# Editing a nanobody against a schistosome complex I subunit

The target is NADH dehydrogenase [ubiquinone] 1 alpha subcomplex subunit 2 from Schistosomatidae, an accessory subunit of mitochondrial complex I. The site spans a helical face and the beta strands beside it.

Target sequence: MAKFGAKVRELRFLVAHTAPSSAGIRDFISRHYLSLKSANPHVKFMIRESEGITPKVFARYEMGKEDYISVANNTADDIISRLKTLDRV

The binder is a 118-residue nanobody, starting from this sequence: EVQLVESGGGLVQPGGSLTLSCAASGSISSITLMAWYRQAPGKKRELVAGILGGGIFGYMDSVKGRFTISRDNAKNSVYLQMNSLRAEDTAVYYCAAEKFSPDGSQYWGQGTLVTVSS

A model of the two together, with the target as the first chain:
Amino acid sequence: MAKFGAKVRELRFLVAHTAPSSAGIRDFISRHYLSLKSANPHVKFMIRESEGITPKVFARYEMGKEDYISVANNTADDIISRLKTLDRV
Amino acid sequence: EVQLVESGGGLVQPGGSLTLSCAASGSISSITLMAWYRQAPGKKRELVAGILGGGIFGYMDSVKGRFTISRDNAKNSVYLQMNSLRAEDTAVYYCAAEKFSPDGSQYWGQGTLVTVSS
Repeated sequence: MAKFGAKVRELRFLVAHTAPSSAGIRDFISRHYLSLKSANPHVKFMIRESEGITPKVFARYEMGKEDYISVANNTADDIISRLKTLDRV
Repeated sequence: EVQLVESGGGLVQPGGSLTLSCAASGSISSITLMAWYRQAPGKKRELVAGILGGGIFGYMDSVKGRFTISRDNAKNSVYLQMNSLRAEDTAVYYCAAEKFSPDGSQYWGQGTLVTVSS
């Protein structure tokens, strides 16, 4: 499971309850979220569920800086791979 | 603020079953994740299972196929059905709740002891 550097303080996962564009991130959450959370105890993990939300993963770094990826229509495997782009060493 | 109360722990033989319950009260409207953790003697607390308000759930590999998490939003309660229990499942089990908030509040119950022994 991916490990994030110390500069990553928080990961926020935005997910829709039922929309097809969130099917991949829902699958990711079911299969991988707890393992990712367990592997990164220094990172605060949050999930926002909402019916009208576009699926994204945000990272927060030092000094309030943020970045994100849009994961609409990504598979769970796509999301695993793309999460690494949010890491900062 | 949120209060979490666990119940259902006890002594059970290997292969047995228990159901743990966690009732949430207080300012619970913004809780997004409820989870079970456990802490065995001499070990760090570890995640076991989690469930979102919308019903998405997940398990750590060590309990997949044996444990089932469920949630009753009307009762503000989360349950952990534990089947095929093993000696290594012996631990204090903690219910935890997390809010979606920049302040990132996490709330814990006092724990319920599960002992799996002959």

On the target, the helical face runs from Arg26 to Ser38 and the main strand from Lys44 to Glu49. Residues are numbered sequentially along each chain, without an antibody scheme, and every edit is to the binder. All structures and outcomes here come from computation, and none from measurement.

Step 1. With p.Tyr59His in CDR2, the nanobody is predicted to bind better, and the edit is carried forward. Tyrosine grazes target Ser30 and Leu34, while the smaller histidine grazes only Leu34. Binder Leu47, in the framework, also loses its packing against target Lys37. These contacts do not explain the gain.

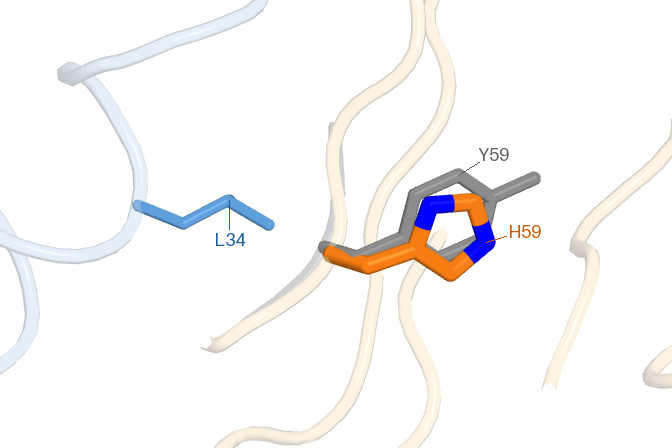
p.Tyr59His beside target Leu34, with the old side chain in gray, the new one in orange and the target in blue. These views use one predicted model apiece and draw its polar contacts as dashes; a bond that most other predictions lack is treated as absent in the text.

Step 2. Predicted affinity is far lower after p.Thr32Phe in CDR1. Threonine lightly touches target Ile47, and with phenylalanine the binder cannot be placed reliably. The much larger ring may be hard to accommodate in this version of the binder.

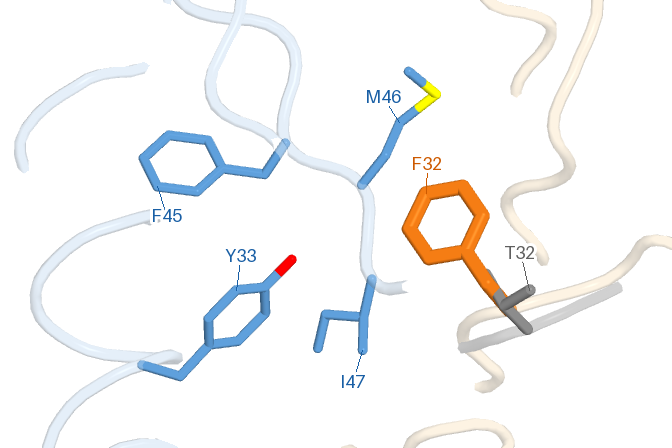
p.Thr32Phe overlaid on the earlier pose, with target Tyr33, Phe45, Met46 and Ile47.

Step 3. The CDR2 pair p.Gly54Tyr and p.Ile56Val is predicted to be very harmful. Beforehand, the Gly54 backbone hydrogen-bonds to target Glu49, and Ile56 rests against target Arg26, Ile29 and Ser30. Afterwards, no dependable binding mode emerges. Crowding at the glycine site or thinner packing from valine could be responsible.

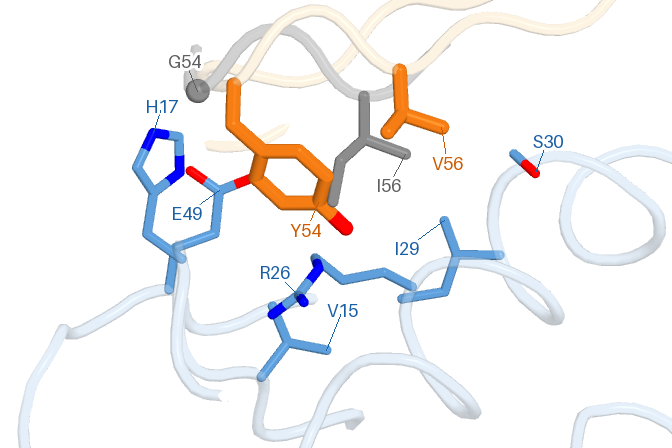
p.Gly54Tyr and p.Ile56Val with target His17, Arg26, Ile29, Ser30 and Glu49.

Step 4. The CDR3 variant p.Gly104Tyr is predicted to bind worse. Glycine only brushes target Lys44, whereas tyrosine packs against it. The added contact may not repay the loss of glycine's backbone freedom.

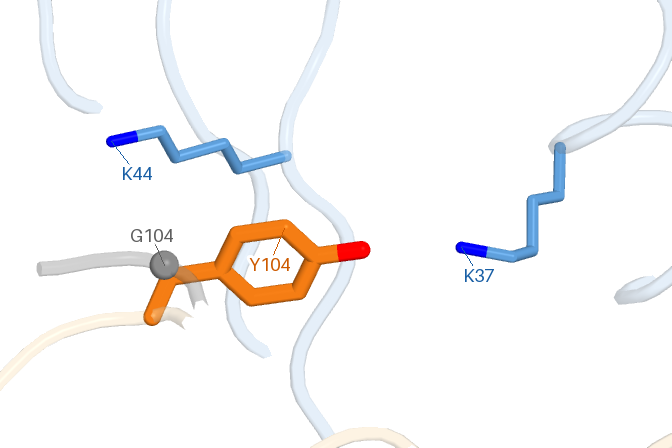
p.Gly104Tyr with target Lys37 and Lys44.

Step 5. In CDR2, p.Phe57Asn leaves predicted affinity about the same and is not kept. Both residues hydrogen-bond to target Ser30 through their backbone, which suggests that the aromatic ring is dispensable.

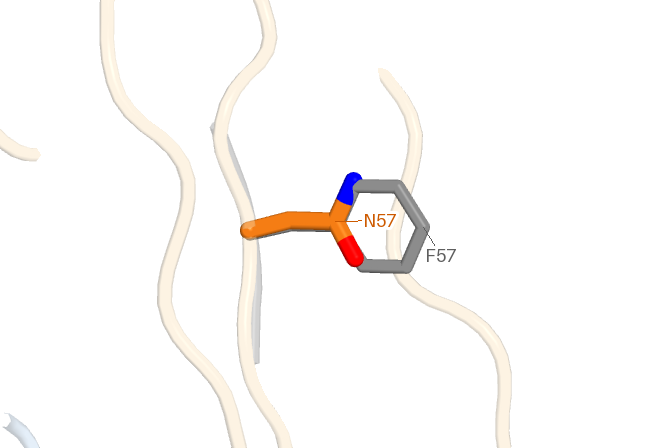
p.Phe57Asn, with no target residue near enough to draw.

Step 6. At the same position, p.Phe57Leu is predicted to be harmful. The backbone bond to target Ser30 persists, so the contacts leave unexplained why leucine fares worse than either phenylalanine or asparagine.

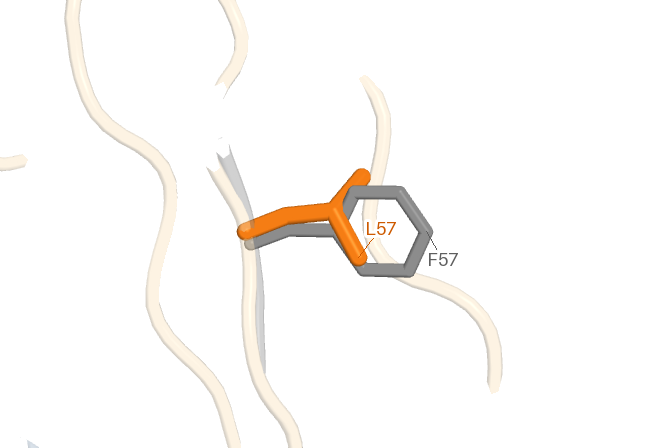
p.Phe57Leu, with no target residue within drawing range.

Step 7. Combining p.Thr32Phe and p.Phe57Thr gives far higher predicted affinity, and this becomes the best design so far. Where Thr32 only grazes target Ile47, Phe32 packs against both Met46 and Ile47, hydrophobic partners that suit an aromatic ring. Thr57 retains the backbone bond to target Ser30. This variant differs from that of step 2 only at position 57, so the threonine seems to make Phe32 workable. Without Thr57 tried alone, the gain cannot be divided between them.

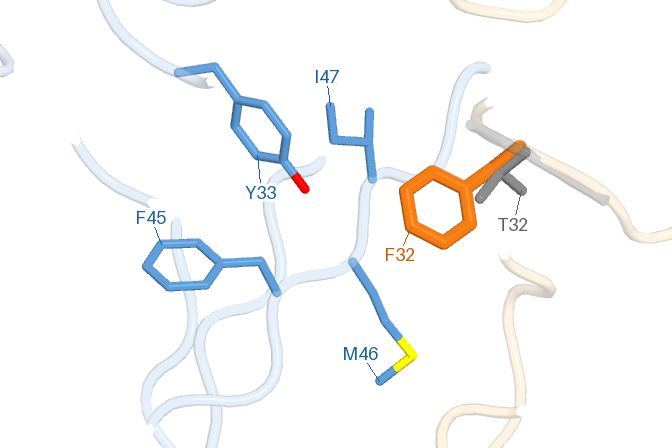
p.Thr32Phe with target Tyr33, Phe45, Met46 and Ile47.

Step 8. Made on this new background, p.Thr57Ile is predicted to bind far worse. The backbone bond to target Ser30 disappears, and isoleucine finds no lasting contact. Both side chains branch at the beta carbon, so threonine's hydroxyl or smaller size probably matters.

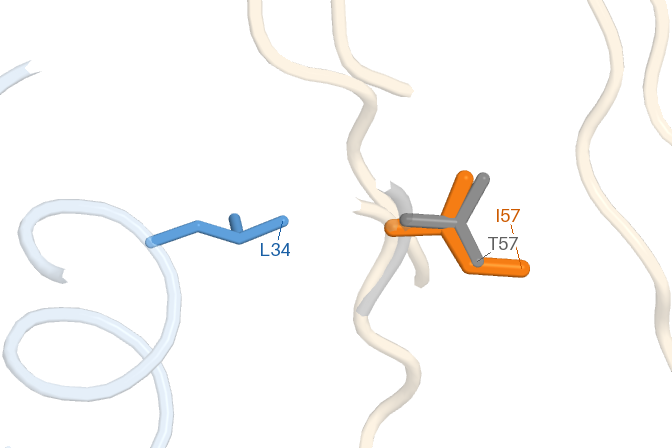
p.Thr57Ile near target Leu34, with the old binder overlaid on the new pose.

Step 9. Together, p.Gly53Ser in CDR2 and p.Ser101Asp in CDR3 are predicted to be harmless but bring no gain, and neither is kept. Ser53 hydrogen-bonds to target Glu49, taking over from the glycine backbone. Position 101 skims target Met46 either way, so the interface changes little.

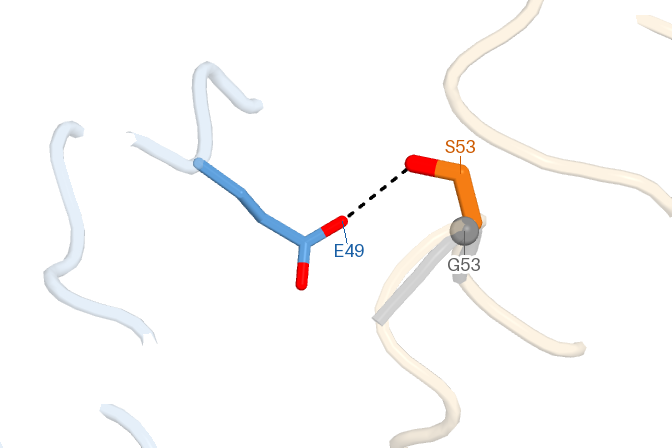
p.Gly53Ser with target Glu49.

Step 10. The CDR3 edit p.Glu98Arg is predicted to be severely harmful. Glutamate forms a salt bridge with target Lys37, and the arginine variant has no trustworthy pose. The likely cause is charge reversal, which would set a positive side chain against the positive lysine.

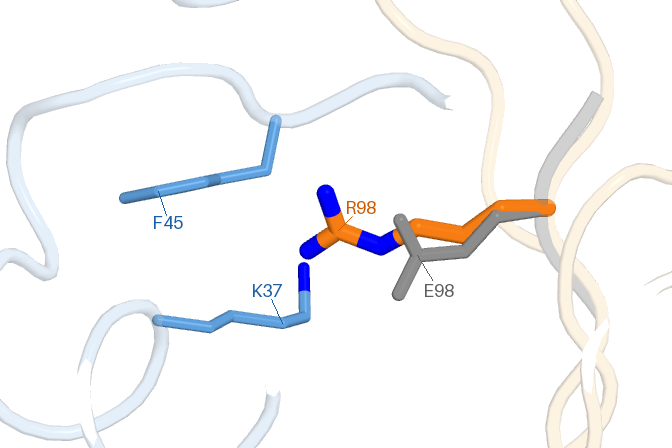
p.Glu98Arg overlaid on the earlier pose, with target Lys37 and Phe45.

Step 11. With p.Phe32Asn and p.Gly104Met, predicted affinity is much lower. Phe32 starts against target Met46 and Ile47, and Gly104 just reaches target Lys44. After the edits, the binder's placement is uncertain. A small, polar asparagine would replace the ring poorly, though methionine may also burden CDR3.

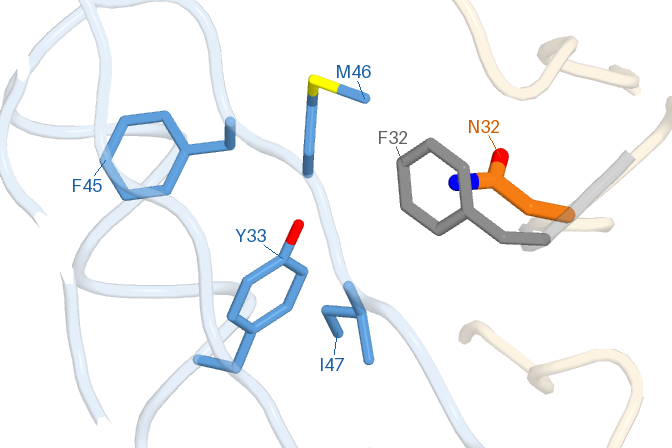
p.Phe32Asn with target Tyr33, Phe45, Met46 and Ile47.

Step 12. A variant carrying p.Gly54His and p.Pro102Lys is predicted to bind far worse. The original residues make backbone hydrogen bonds, Gly54 to target Glu49 and Pro102, in CDR3, to target Lys44. Their replacements yield no convincing complex. Glycine and proline both shape loops, so either edit could displace a bonding backbone.

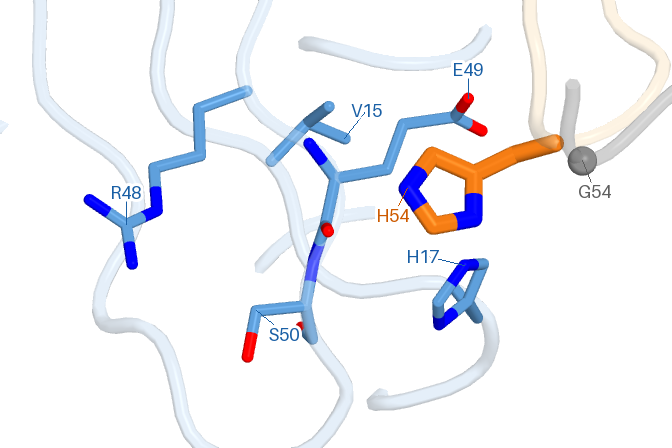
p.Gly54His overlaid on the earlier pose, with target Val15, His17, Arg48, Glu49 and Ser50.

Step 13. Predicted affinity is essentially unchanged by p.Asp103Glu in CDR3, and aspartate stays. A glancing contact with target Lys44 becomes a backbone hydrogen bond, with no evident benefit. Both side chains are acidic, making this a mild swap.

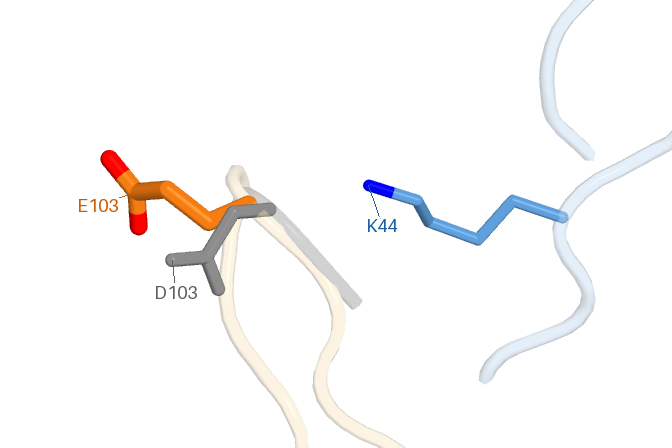
p.Asp103Glu with target Lys44.

Step 14. Pairing p.Phe32Tyr with p.Asp103Tyr is predicted to be very harmful. Tyr32 preserves the packing against target Met46 and Ile47 and adds a hydrogen bond to the backbone of target Phe45. Tyr103 loses aspartate's light touch on target Lys44 and has no stable partner. The cost might come from burying a hydroxyl at 32 or from adding bulk at 103.

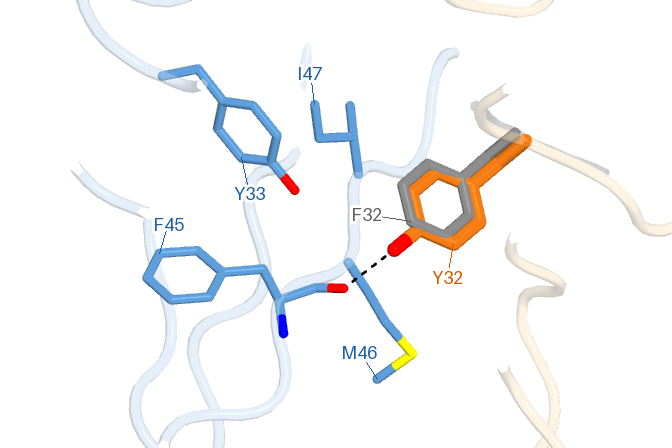
p.Phe32Tyr with target Tyr33, Phe45, Met46 and Ile47.

Step 15. The edits p.Ile56Leu and p.Asp103Gly are predicted to be neutral together and are not carried forward. Leu56 still lies against target Arg26 and Ile29 but gives up Ser30. Gly103 turns a faint contact with target Lys44 into a backbone hydrogen bond, and binder Leu47 regains its packing against target Lys37. Small gains and losses may cancel.

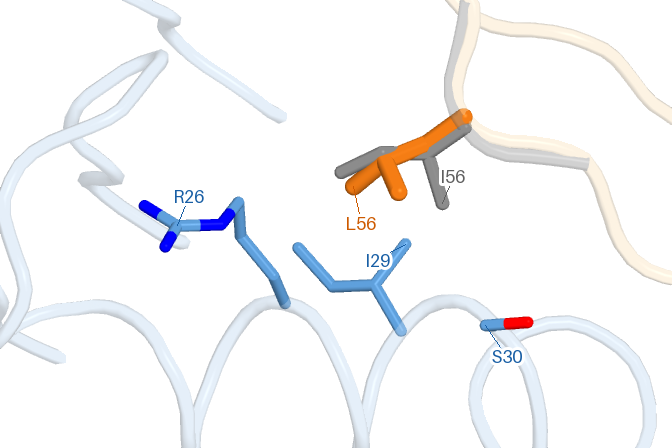
p.Ile56Leu with target Arg26, Ile29 and Ser30.

Step 16. With p.Phe32Asn and p.Asp103Tyr, the nanobody is predicted to bind much worse. The ring's packing on target Met46 and Ile47 and aspartate's brush with target Lys44 give way to an unreliable pose. Each edit has appeared in another unfavorable pair, but neither alone, so their shares remain unknown.

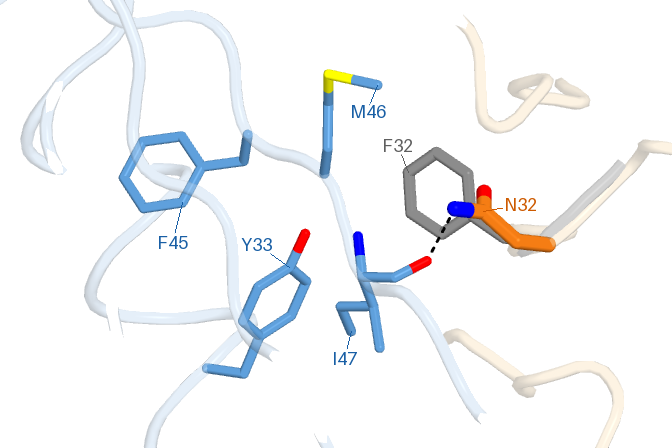
p.Phe32Asn among target Tyr33, Phe45, Met46 and Ile47.

Step 17. Introducing p.Leu33Tyr in CDR1 and p.Gly53Tyr in CDR2 makes predicted affinity far lower. Binder Leu33 lightly contacts target Tyr33 and Lys37, and the Gly53 backbone bonds to target Glu49. The variant has no well-defined placement. Since serine appears tolerated at 53, the trouble may be the size of one or both rings.

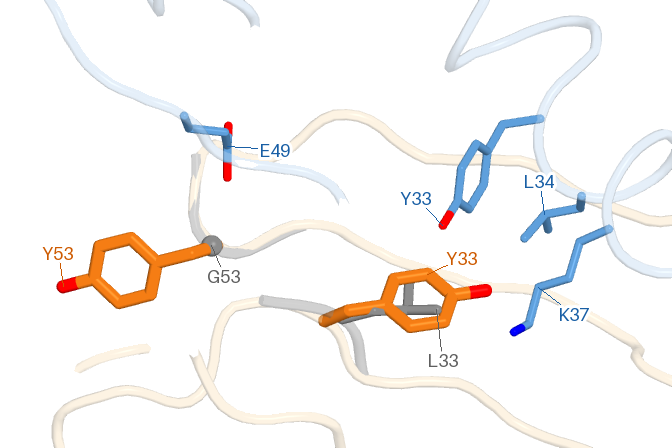
p.Leu33Tyr and p.Gly53Tyr overlaid on the earlier pose, with target Tyr33, Leu34, Lys37 and Glu49.

Step 18. The combination of p.Thr57Lys and p.Phe100Gln is predicted to be highly harmful. Thr57 bonds through its backbone to target Ser30, while Phe100 in CDR3 covers target Met46, Ile47 and Arg48. The edited binder cannot be positioned with confidence. Glutamine lacks the ring's broad nonpolar face, but position 57 is sensitive too, so either could account for the drop.

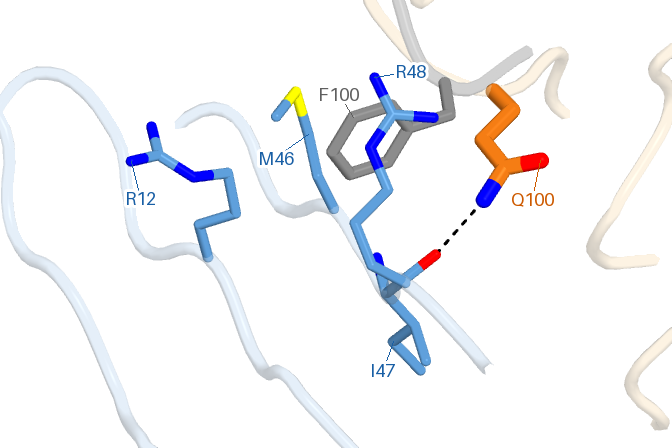
p.Phe100Gln with target Arg12, Met46, Ile47 and Arg48.

Step 19. In CDR2, p.Leu52Asn gives much lower predicted affinity. Leucine nestles against target Ile47 and Glu49, and with asparagine no credible pose is found. The two side chains are broadly similar in shape, which points to a need for nonpolar surface here.

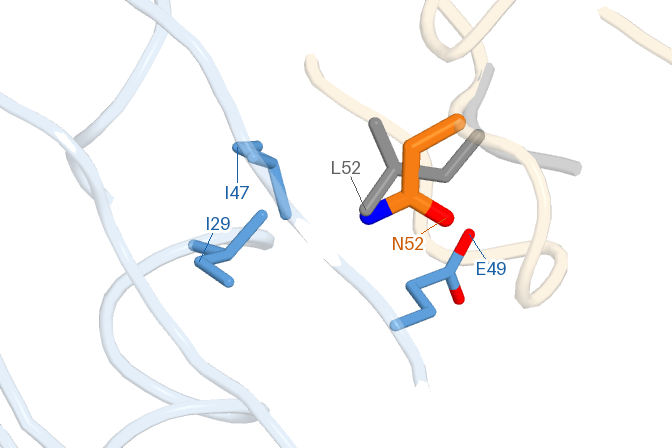
p.Leu52Asn overlaid on the earlier pose, with target Ile29, Ile47 and Glu49.

The best design overall comes from step 7 and carries p.Thr32Phe, p.Phe57Thr and p.Tyr59His. It is predicted to bind far better than the start, with a confidently modelled interface.

Final sequence: EVQLVESGGGLVQPGGSLTLSCAASGSISSIFLMAWYRQAPGKKRELVAGILGGGITGHMDSVKGRFTISRDNAKNSVYLQMNSLRAEDTAVYYCAAEKFSPDGSQYWGQGTLVTVSS

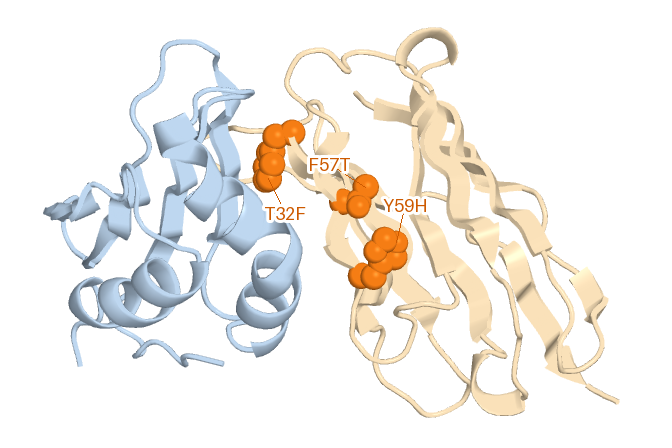
The final complex, with the target in pale blue, the binder in pale orange and side chains that differ from the start as orange spheres.

Along the target's strand, the predictions favor hydrophobic side chains gathered around Ile47: binder Phe32, Leu52 and Phe100, with Phe32 favored only alongside Thr57. Backbone hydrogen bonds flank this patch, from binder Gly53 and Gly54 to target Glu49 and from binder Pro102 to target Lys44.

Against the helical face, they favor a binder with an acidic residue at 98 for target Lys37, an aliphatic one at 56, threonine at 57 and histidine at 59. The binder's framework adds Leu47 and Met60 against target Leu34, though neither is varied here.

The predictions argue against a positive charge at binder position 98, a polar residue at 52, leucine or isoleucine at 57 and tyrosine at 104. On the weaker evidence of paired edits, they also disfavor rings at 33, 53, 54 and 103, and more polar replacements for Phe32 or Phe100.